# Replacements in a nanobody modelled against a Bacteroidota RNA-binding protein

The target, an RNA-binding protein from unclassified Bacteroidota or possibly one domain of it, had the sequence: MSDELKLKLLLKMMFREMSLDRRFQETKVYGIWESTVGEAVAKRTQNLRVQNGTLYVSVDSSVLRSELQYAKYRLIRLLNSKMRSDAIKDIVFH

The starting nanobody had the sequence: DVQLQASGGGSVQAGGSLRLSCVASQNIDDFSNVGWYRQVPGSQRERVALIEFLRTSYAGSVEGRFTISRDNAKNSIYLQMNNLKPEDSAVYYCRADGSRGYWGQGTQVTVSS

In silico complex, binder last:
């Protein structure tokens, strides 16, 4: 197997592994969100993503959004506790 | 692992009251979801009352009669059951969600006509 072909195969394997790891982390975040806020709130959550320590949450109710914003710091603590990390520094609600 | 100990079950006449208690072996402040479930033999365990983060919910059959509460200082979860009916007879289980879900042992509630 040529060195060029070996490198191409290695890069493909690394890229695939990175994609699977990202997808696994996103699935983990959705599961932790539901286990934290409960099924009713999770059903109204339209989107979740994490970027640079900030969790971005889209919800379909302005009343729910206000309730969650009021409890933001408790949410950060609970989410990090369930993840056994301090990865979440802030939450932004849309 | 968290150990949950449920108690307070017993026999009572219809219209009576009972208070169930569930004591955790460690601090439950970090448990965002706690609740009570019940099971009649041969049936699936059904939700009775939950505290999910900021929200409390009840099964329709018990709403207005049962009240769930928690006391984090005592590591305890409670279910106050008023105006009990024979159909409330079941084994009652408490649950707390930490890094994973934990179940208590059941306590029997028997309501006679």
């Amino acid at each position: 197997m040529s060195d060029e072909l070996k490198l191409k195969l290695l890069l493909k394997m690394m890229f695939r592994e990175m994609s699977l790891d990202r997808r696994f982390q996103e699935t983990k975040v959705y599961g932790i969100w539901e286990s934290t806020v409960g099924e009713a709130v999770a059903k109204r959550t339209q989107n979740l993503r994490v970027q640079n320590g900030t969790l971005y949450v889209s919800v379909d109710s302005s009343v729910l959004r206000s309730e969650l914003q009021y409890a933001k710091y408790r949410l950060i603590r609970l989410l990090n506790s369930k993840m056994r990390s301090d990865a979440i520094k802030d939450i932004v609600f849309h | 692992d968290v150990q949950l100990q449920a108690s307070g079950g017993g026999s009572v006449q219809a219209g009576g009251s009972l208070r169930l208690s569930c004591v955790a072996s460690q601090n439950i402040d970090d448990f965002s979801n706690v609740g009570w479930y019940r099971q009649v033999p041969g049936s699936q365990r059904e939700r009775v009352a939950l505290i999910e983060f900021l929200r409390t919910s009840y099964a329709g059959s018990v709403e207005g009669r049962f009240t769930i509460s928690r006391d984090n200082a005592k590591n305890s979860i409670y279910l106050q059951m008023n105006n009990l009916k024979p159909e409330d007879s079941a084994v009652y289980y408490c649950r707390a969600d930490g890094s994973r879900g934990y179940w208590g042992q059941g306590t029997q509630v028997t309501v006679s006509s």

Residues were numbered sequentially along each chain, without an antibody numbering scheme. All structures and binding changes described here were computed predictions, not experimental observations.

The site was mostly helical, comprising target residues around E34–V41 and L64–K82. In CDR1, binder D30 formed a salt bridge with target R77, while binder S32 and N33 hydrogen-bonded to the backbone of target S35. In CDR2, binder F53 lay against target V37, A71, R74, L75 and L78, and binder L54 and R55 met target E67. In CDR3, the backbone of binder G98 hydrogen-bonded to target K82.

Each mutant was made from, and compared with, the parent sequence, meaning the best nanobody up to that point.

## D30T, N33F and G98R

The mutant carrying D30T, N33F and G98R ranked worse. It could not be placed reliably, so its contacts were unknown. Possible costs included losing the charge that paired with target R77 and putting arginine near the like-charged target K82.

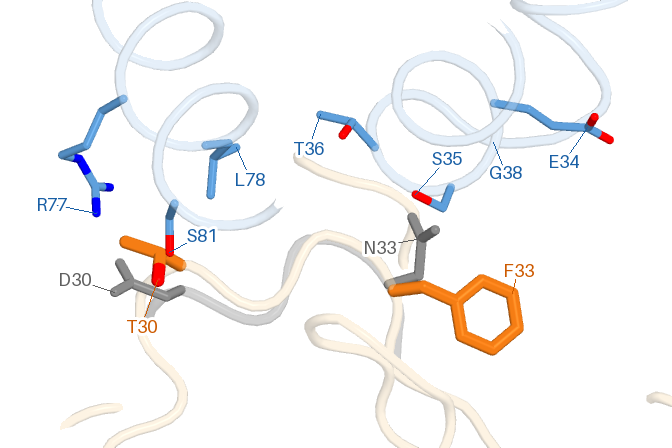
N33F and D30T overlaid on the earlier pose near target S35, T36 and R77, with old side chains gray, new ones orange and target residues blue. The close-ups each come from a single predicted structure, whose polar contacts are dashed; the description keeps to bonds found in a majority of the models.

## E52L, L54F and R55A

With E52L, L54F and R55A, computed binding went down, and no dependable pose emerged. The replacements removed side chains that had bonded to the backbone of target E39 and paired with target E67, but their separate effects were unresolved.

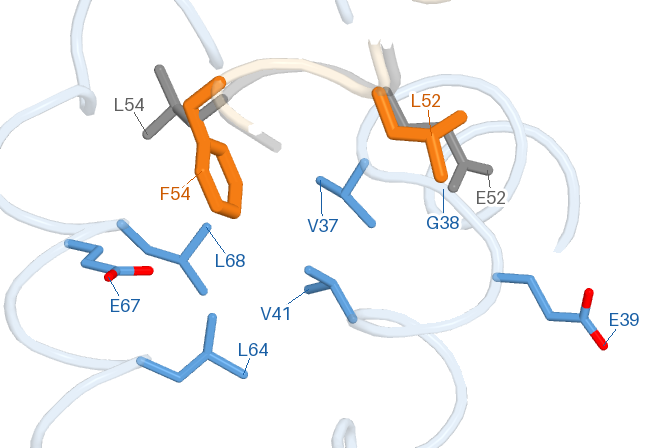
L54F and E52L overlaid on the earlier pose near target G38, E39 and E67.

## N33R and S99I

N33R with S99I was predicted to be helpful, and this mutant became the parent sequence. Binder S99 had only grazed target R84, whereas I99 rested against target S81. Binder R33 found no stable partner, and S32 lost its backbone bond to target T36, but binder D29 and F31 now engaged target R74. The gain may therefore have been partly indirect.

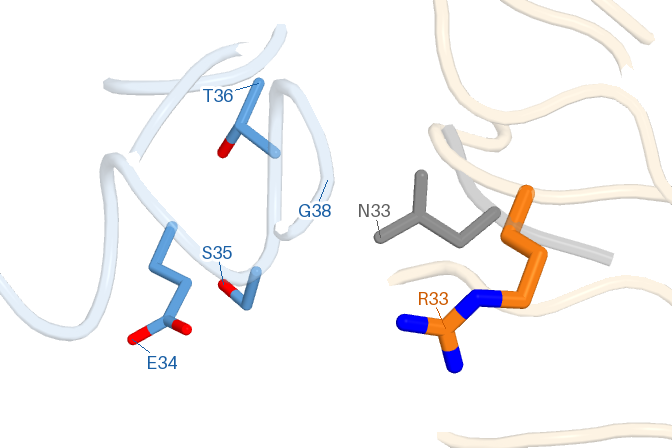
N33R beside target E34, S35, T36 and G38.

## F53G and L54S

Predicted affinity was far lower after F53G and L54S, and the binding mode was uncertain. Binder F53 had covered a largely nonpolar target patch, now including L68, while L54 had leaned on target E67. Such small substitutes probably left these surfaces uncovered.

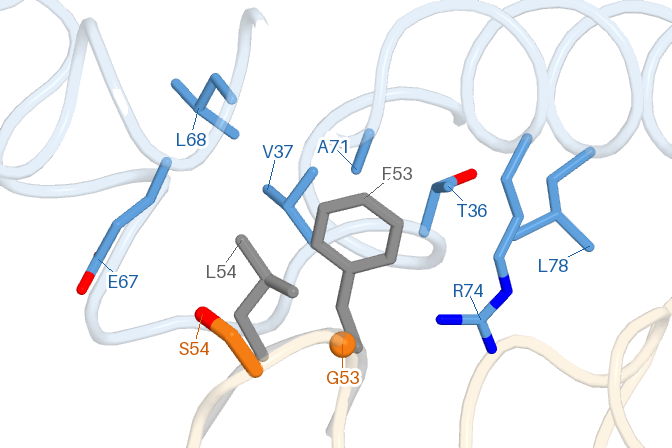
F53G and L54S overlaid on the earlier pose near target V37, E67, L68 and L78.

## S32K and F53M

The mutant with S32K and F53M was far inferior by the score and lacked a convincing pose. Binder S32 had hydrogen-bonded to target S35 and K82, and a lysine there might have repelled the latter. Flexible methionine may also have suited the nonpolar patch poorly.

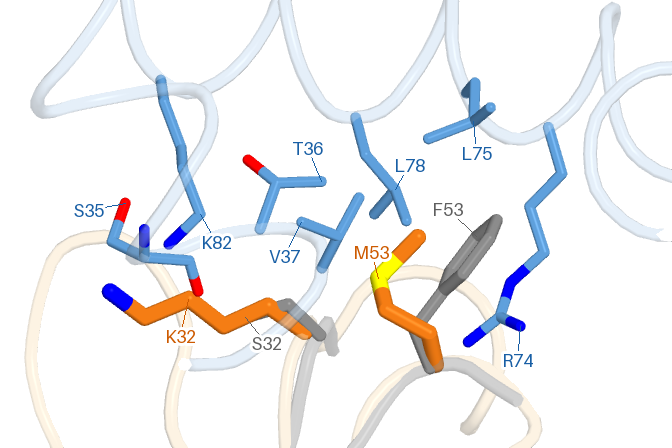
F53M and S32K overlaid on the earlier pose near target T36, L75 and K82.

## F53L and G98L

F53L together with G98L ranked far worse. Leucine kept position 53 hydrophobic and added bulk where glycine had bonded to target K82, but without a trustworthy pose neither replacement could be blamed individually.

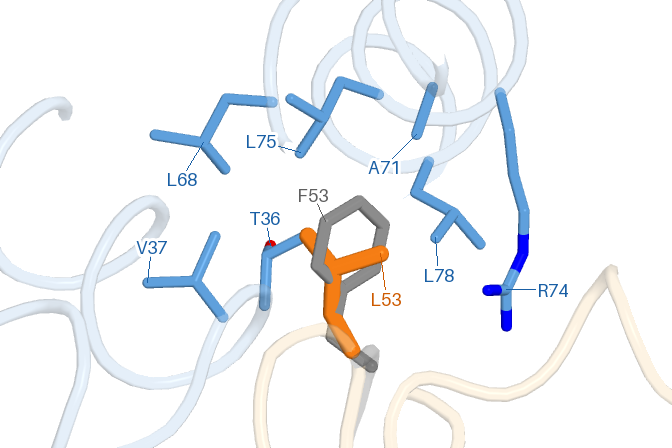
F53L overlaid on the earlier pose near target V37, L75 and L78.

## G98H

On its own, G98H was predicted to be harmful. No reliable geometry was obtained to show whether the backbone bond to target K82 survived. The ring may have been hard to accommodate in this parent sequence.

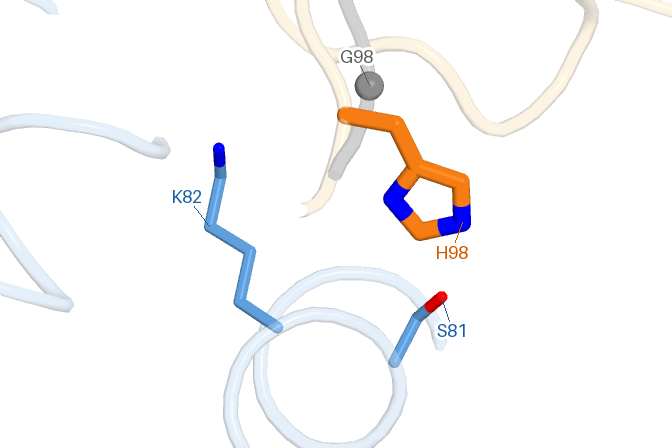
G98H beside target S81 and K82.

## D30I, F53Y and I99V

Computed binding fell steeply with D30I, F53Y and I99V, and the complex was poorly defined. The mutant gave up the acid facing target R77, added a hydroxyl at the nonpolar patch and shortened the side chain against target S81. Any of these could have contributed.

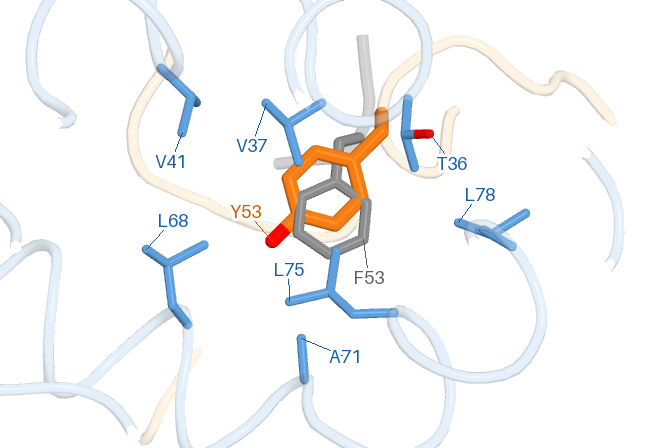
F53Y among target V37, L68, A71 and L75.

## D29F, F53M and R55L

The combination of D29F, F53M and R55L ranked worse, with no credible docked arrangement. Besides exchanging the ring at position 53, it eliminated the salt bridges to target R74 and E67, a plausible but unisolated cost.

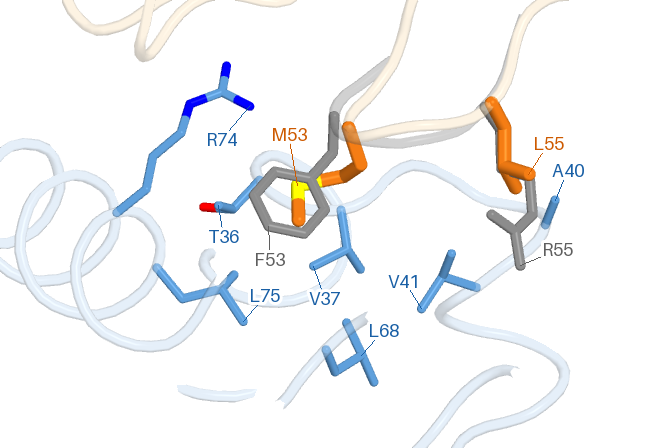
F53M and R55L overlaid on the earlier pose near target V41, L68 and L75.

## R33N, F53I and G98L

R33N, F53I and G98L were predicted to be roughly neutral together, and the parent sequence was retained. Binder I53 reached only R74 and L78 of the target patch, while N33 brushed target S35 and L98 brushed target S81 and K82. Binder E52 left target G38, but L54 gained target L68, perhaps in compensation. The aromatic ring was evidently dispensable here.

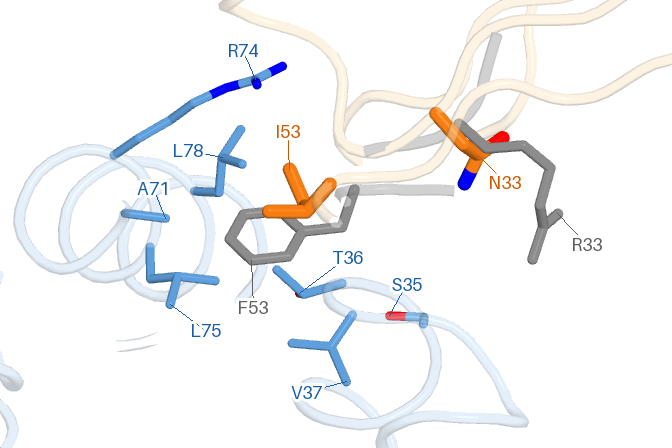
F53I and R33N near target S35, R74 and L78.

## S32A

The single replacement S32A made predicted affinity far lower and left the pose unresolved. Binder S32 had touched target T36 and hydrogen-bonded to target K82 and the S35 backbone. Its hydroxyl, which alanine lacks, apparently helped hold this parent sequence in place.

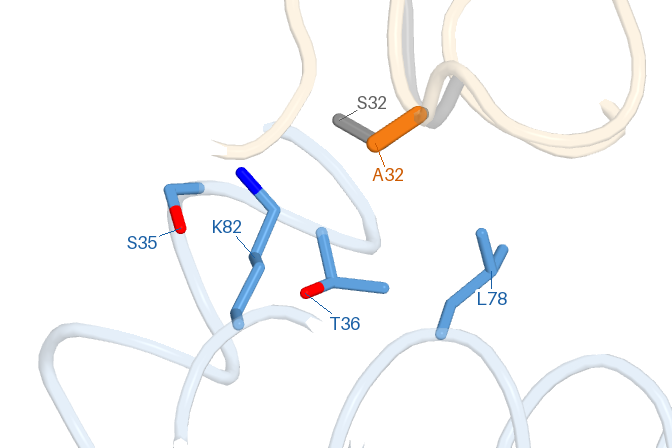
S32A near target S35, T36, L78 and K82.

## F53I, L54V and G98H

The mutant combining F53I, L54V and G98H ranked far better and became the parent sequence. Binder H98 kept the backbone bond to target K82, lay against target L78, S81 and K82, and hydrogen-bonded to S81. Binder I53 contacted only target L75, while V54 reached target L68 as well as E67. Binder E52 lost its packing against target G38, and R55 its salt bridge.

Since G98H alone had been unfavorable, the smaller CDR2 side chains may have let the nanobody settle where histidine fitted.

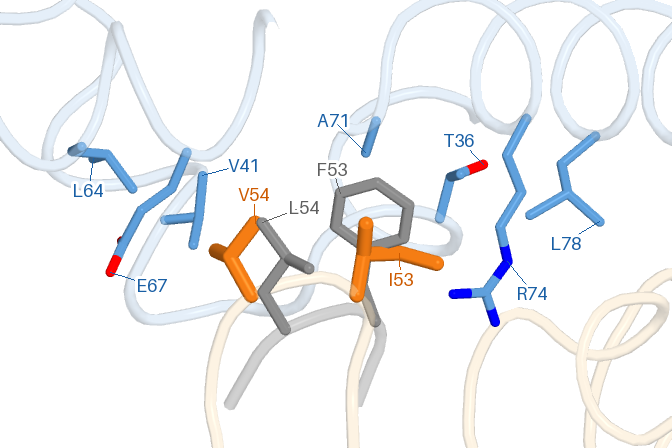
F53I and L54V near target L64, E67, A71 and L78.

## F31L

F31L was inferior by the score. The backbone bond from binder position 31 to target R74 persisted, while binder D29 gained a salt bridge with target R77 and I53 gained target L78. These contacts did not explain the decline; the phenylalanine may have supported the loop itself.

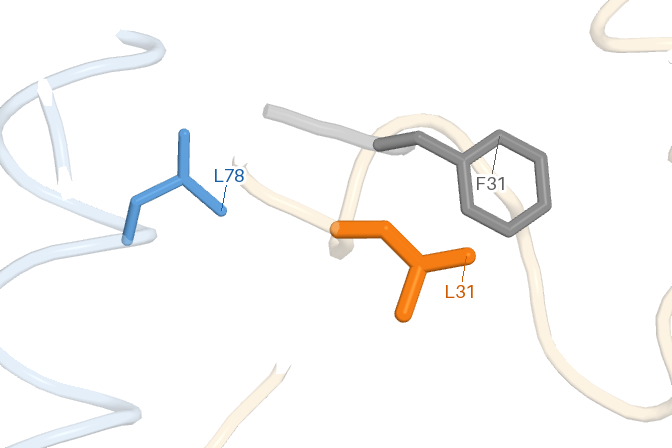
F31L beside target L78.

## S32A in the new parent sequence

This time S32A raised computed binding, and it was carried forward. Alanine stayed against target T36 but lost the bond to the S35 backbone. Binder R55 regained its salt bridge with target E67, and H98 added a hydrogen bond to the backbone of target L78. Serine had no longer been bonded to target K82 in this background, which may explain why it had become expendable.

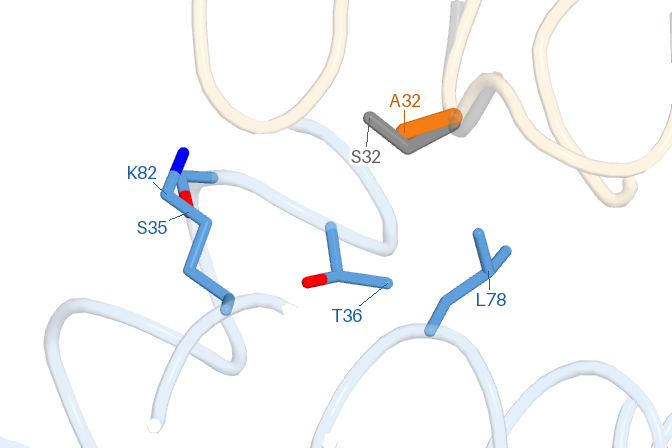
S32A with target S35, T36, L78 and K82.

## R33N and V54F

R33N with V54F was predicted to be very harmful, and no firm pose was found. Binder R33 had by then been hydrogen-bonding to the backbone of target S35, and V54 had sat against target E67 and L68. Crowding by phenylalanine was plausible, since the earlier mutant containing F54 also ranked worse, but neither isolated it.

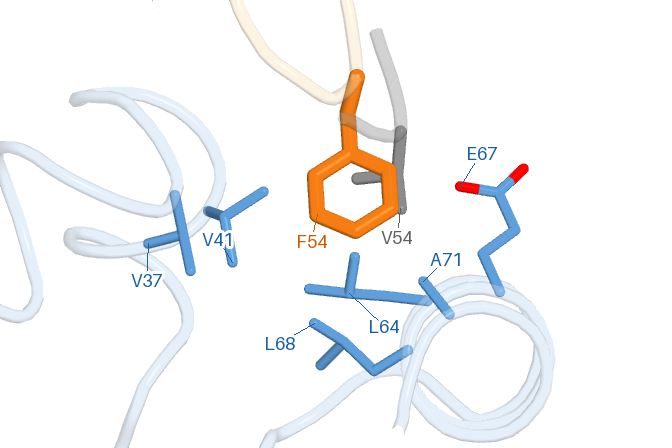
V54F near target L64, E67 and L68.

## R55V, D97E and G101A

Predicted affinity was higher with R55V, D97E and G101A, and all were kept. Binder position 55 exchanged its salt bridge with target E67 for a glancing contact with target V41, while positions 97 and 101 had no persistent target partner before or after. The contacts left the improvement unexplained.

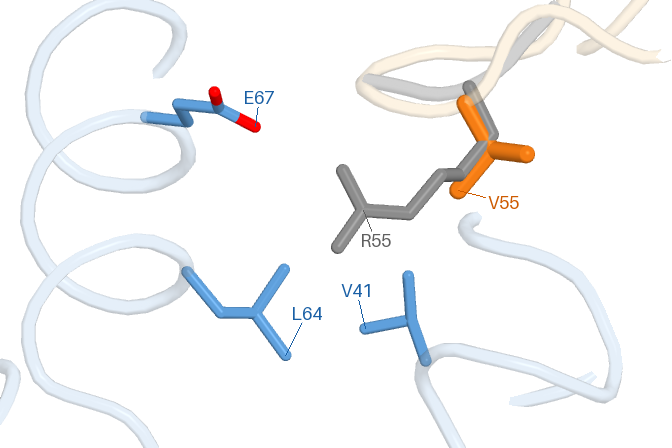
R55V near target V41, L64 and E67.

## The resulting nanobody and what the predictions favored

The best design ranked far better than the start and had a confidently modelled interface. It carried S32A, N33R, F53I, L54V, R55V, D97E, G98H, S99I and G101A, giving the sequence: DVQLQASGGGSVQAGGSLRLSCVASQNIDDFARVGWYRQVPGSQRERVALIEIVVTSYAGSVEGRFTISRDNAKNSIYLQMNNLKPEDSAVYYCRAEHIRAYWGQGTQVTVSS

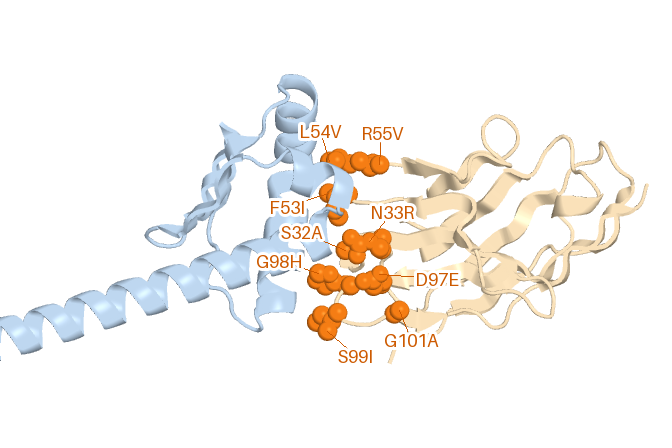
The whole final complex, with the target pale blue, the binder pale orange and side chains differing from the start as orange spheres.

The predictions favored acidic binder residues at 29 and 30, facing target R74 and R77, with phenylalanine at 31. Against target T36 and S35, they favored a small residue at 32 and arginine at 33. In CDR2, they favored the β-branched hydrophobes I53, on target L75, and V54, on target L64, E67 and L68; a salt bridge from position 55 was dispensable. In CDR3, they favored H98, which combined packing and hydrogen bonding across target L78, S81 and K82, with I99 against target K82.

Replacements to avoid included leucine at 31 and, less certainly because they came only in combinations, loss of the CDR1 acids, lysine at 32, glycine, methionine, leucine or tyrosine at 53, and phenylalanine at 54. Context mattered throughout, as H98 and A32 were favored only once CDR2 carried I53 and V54.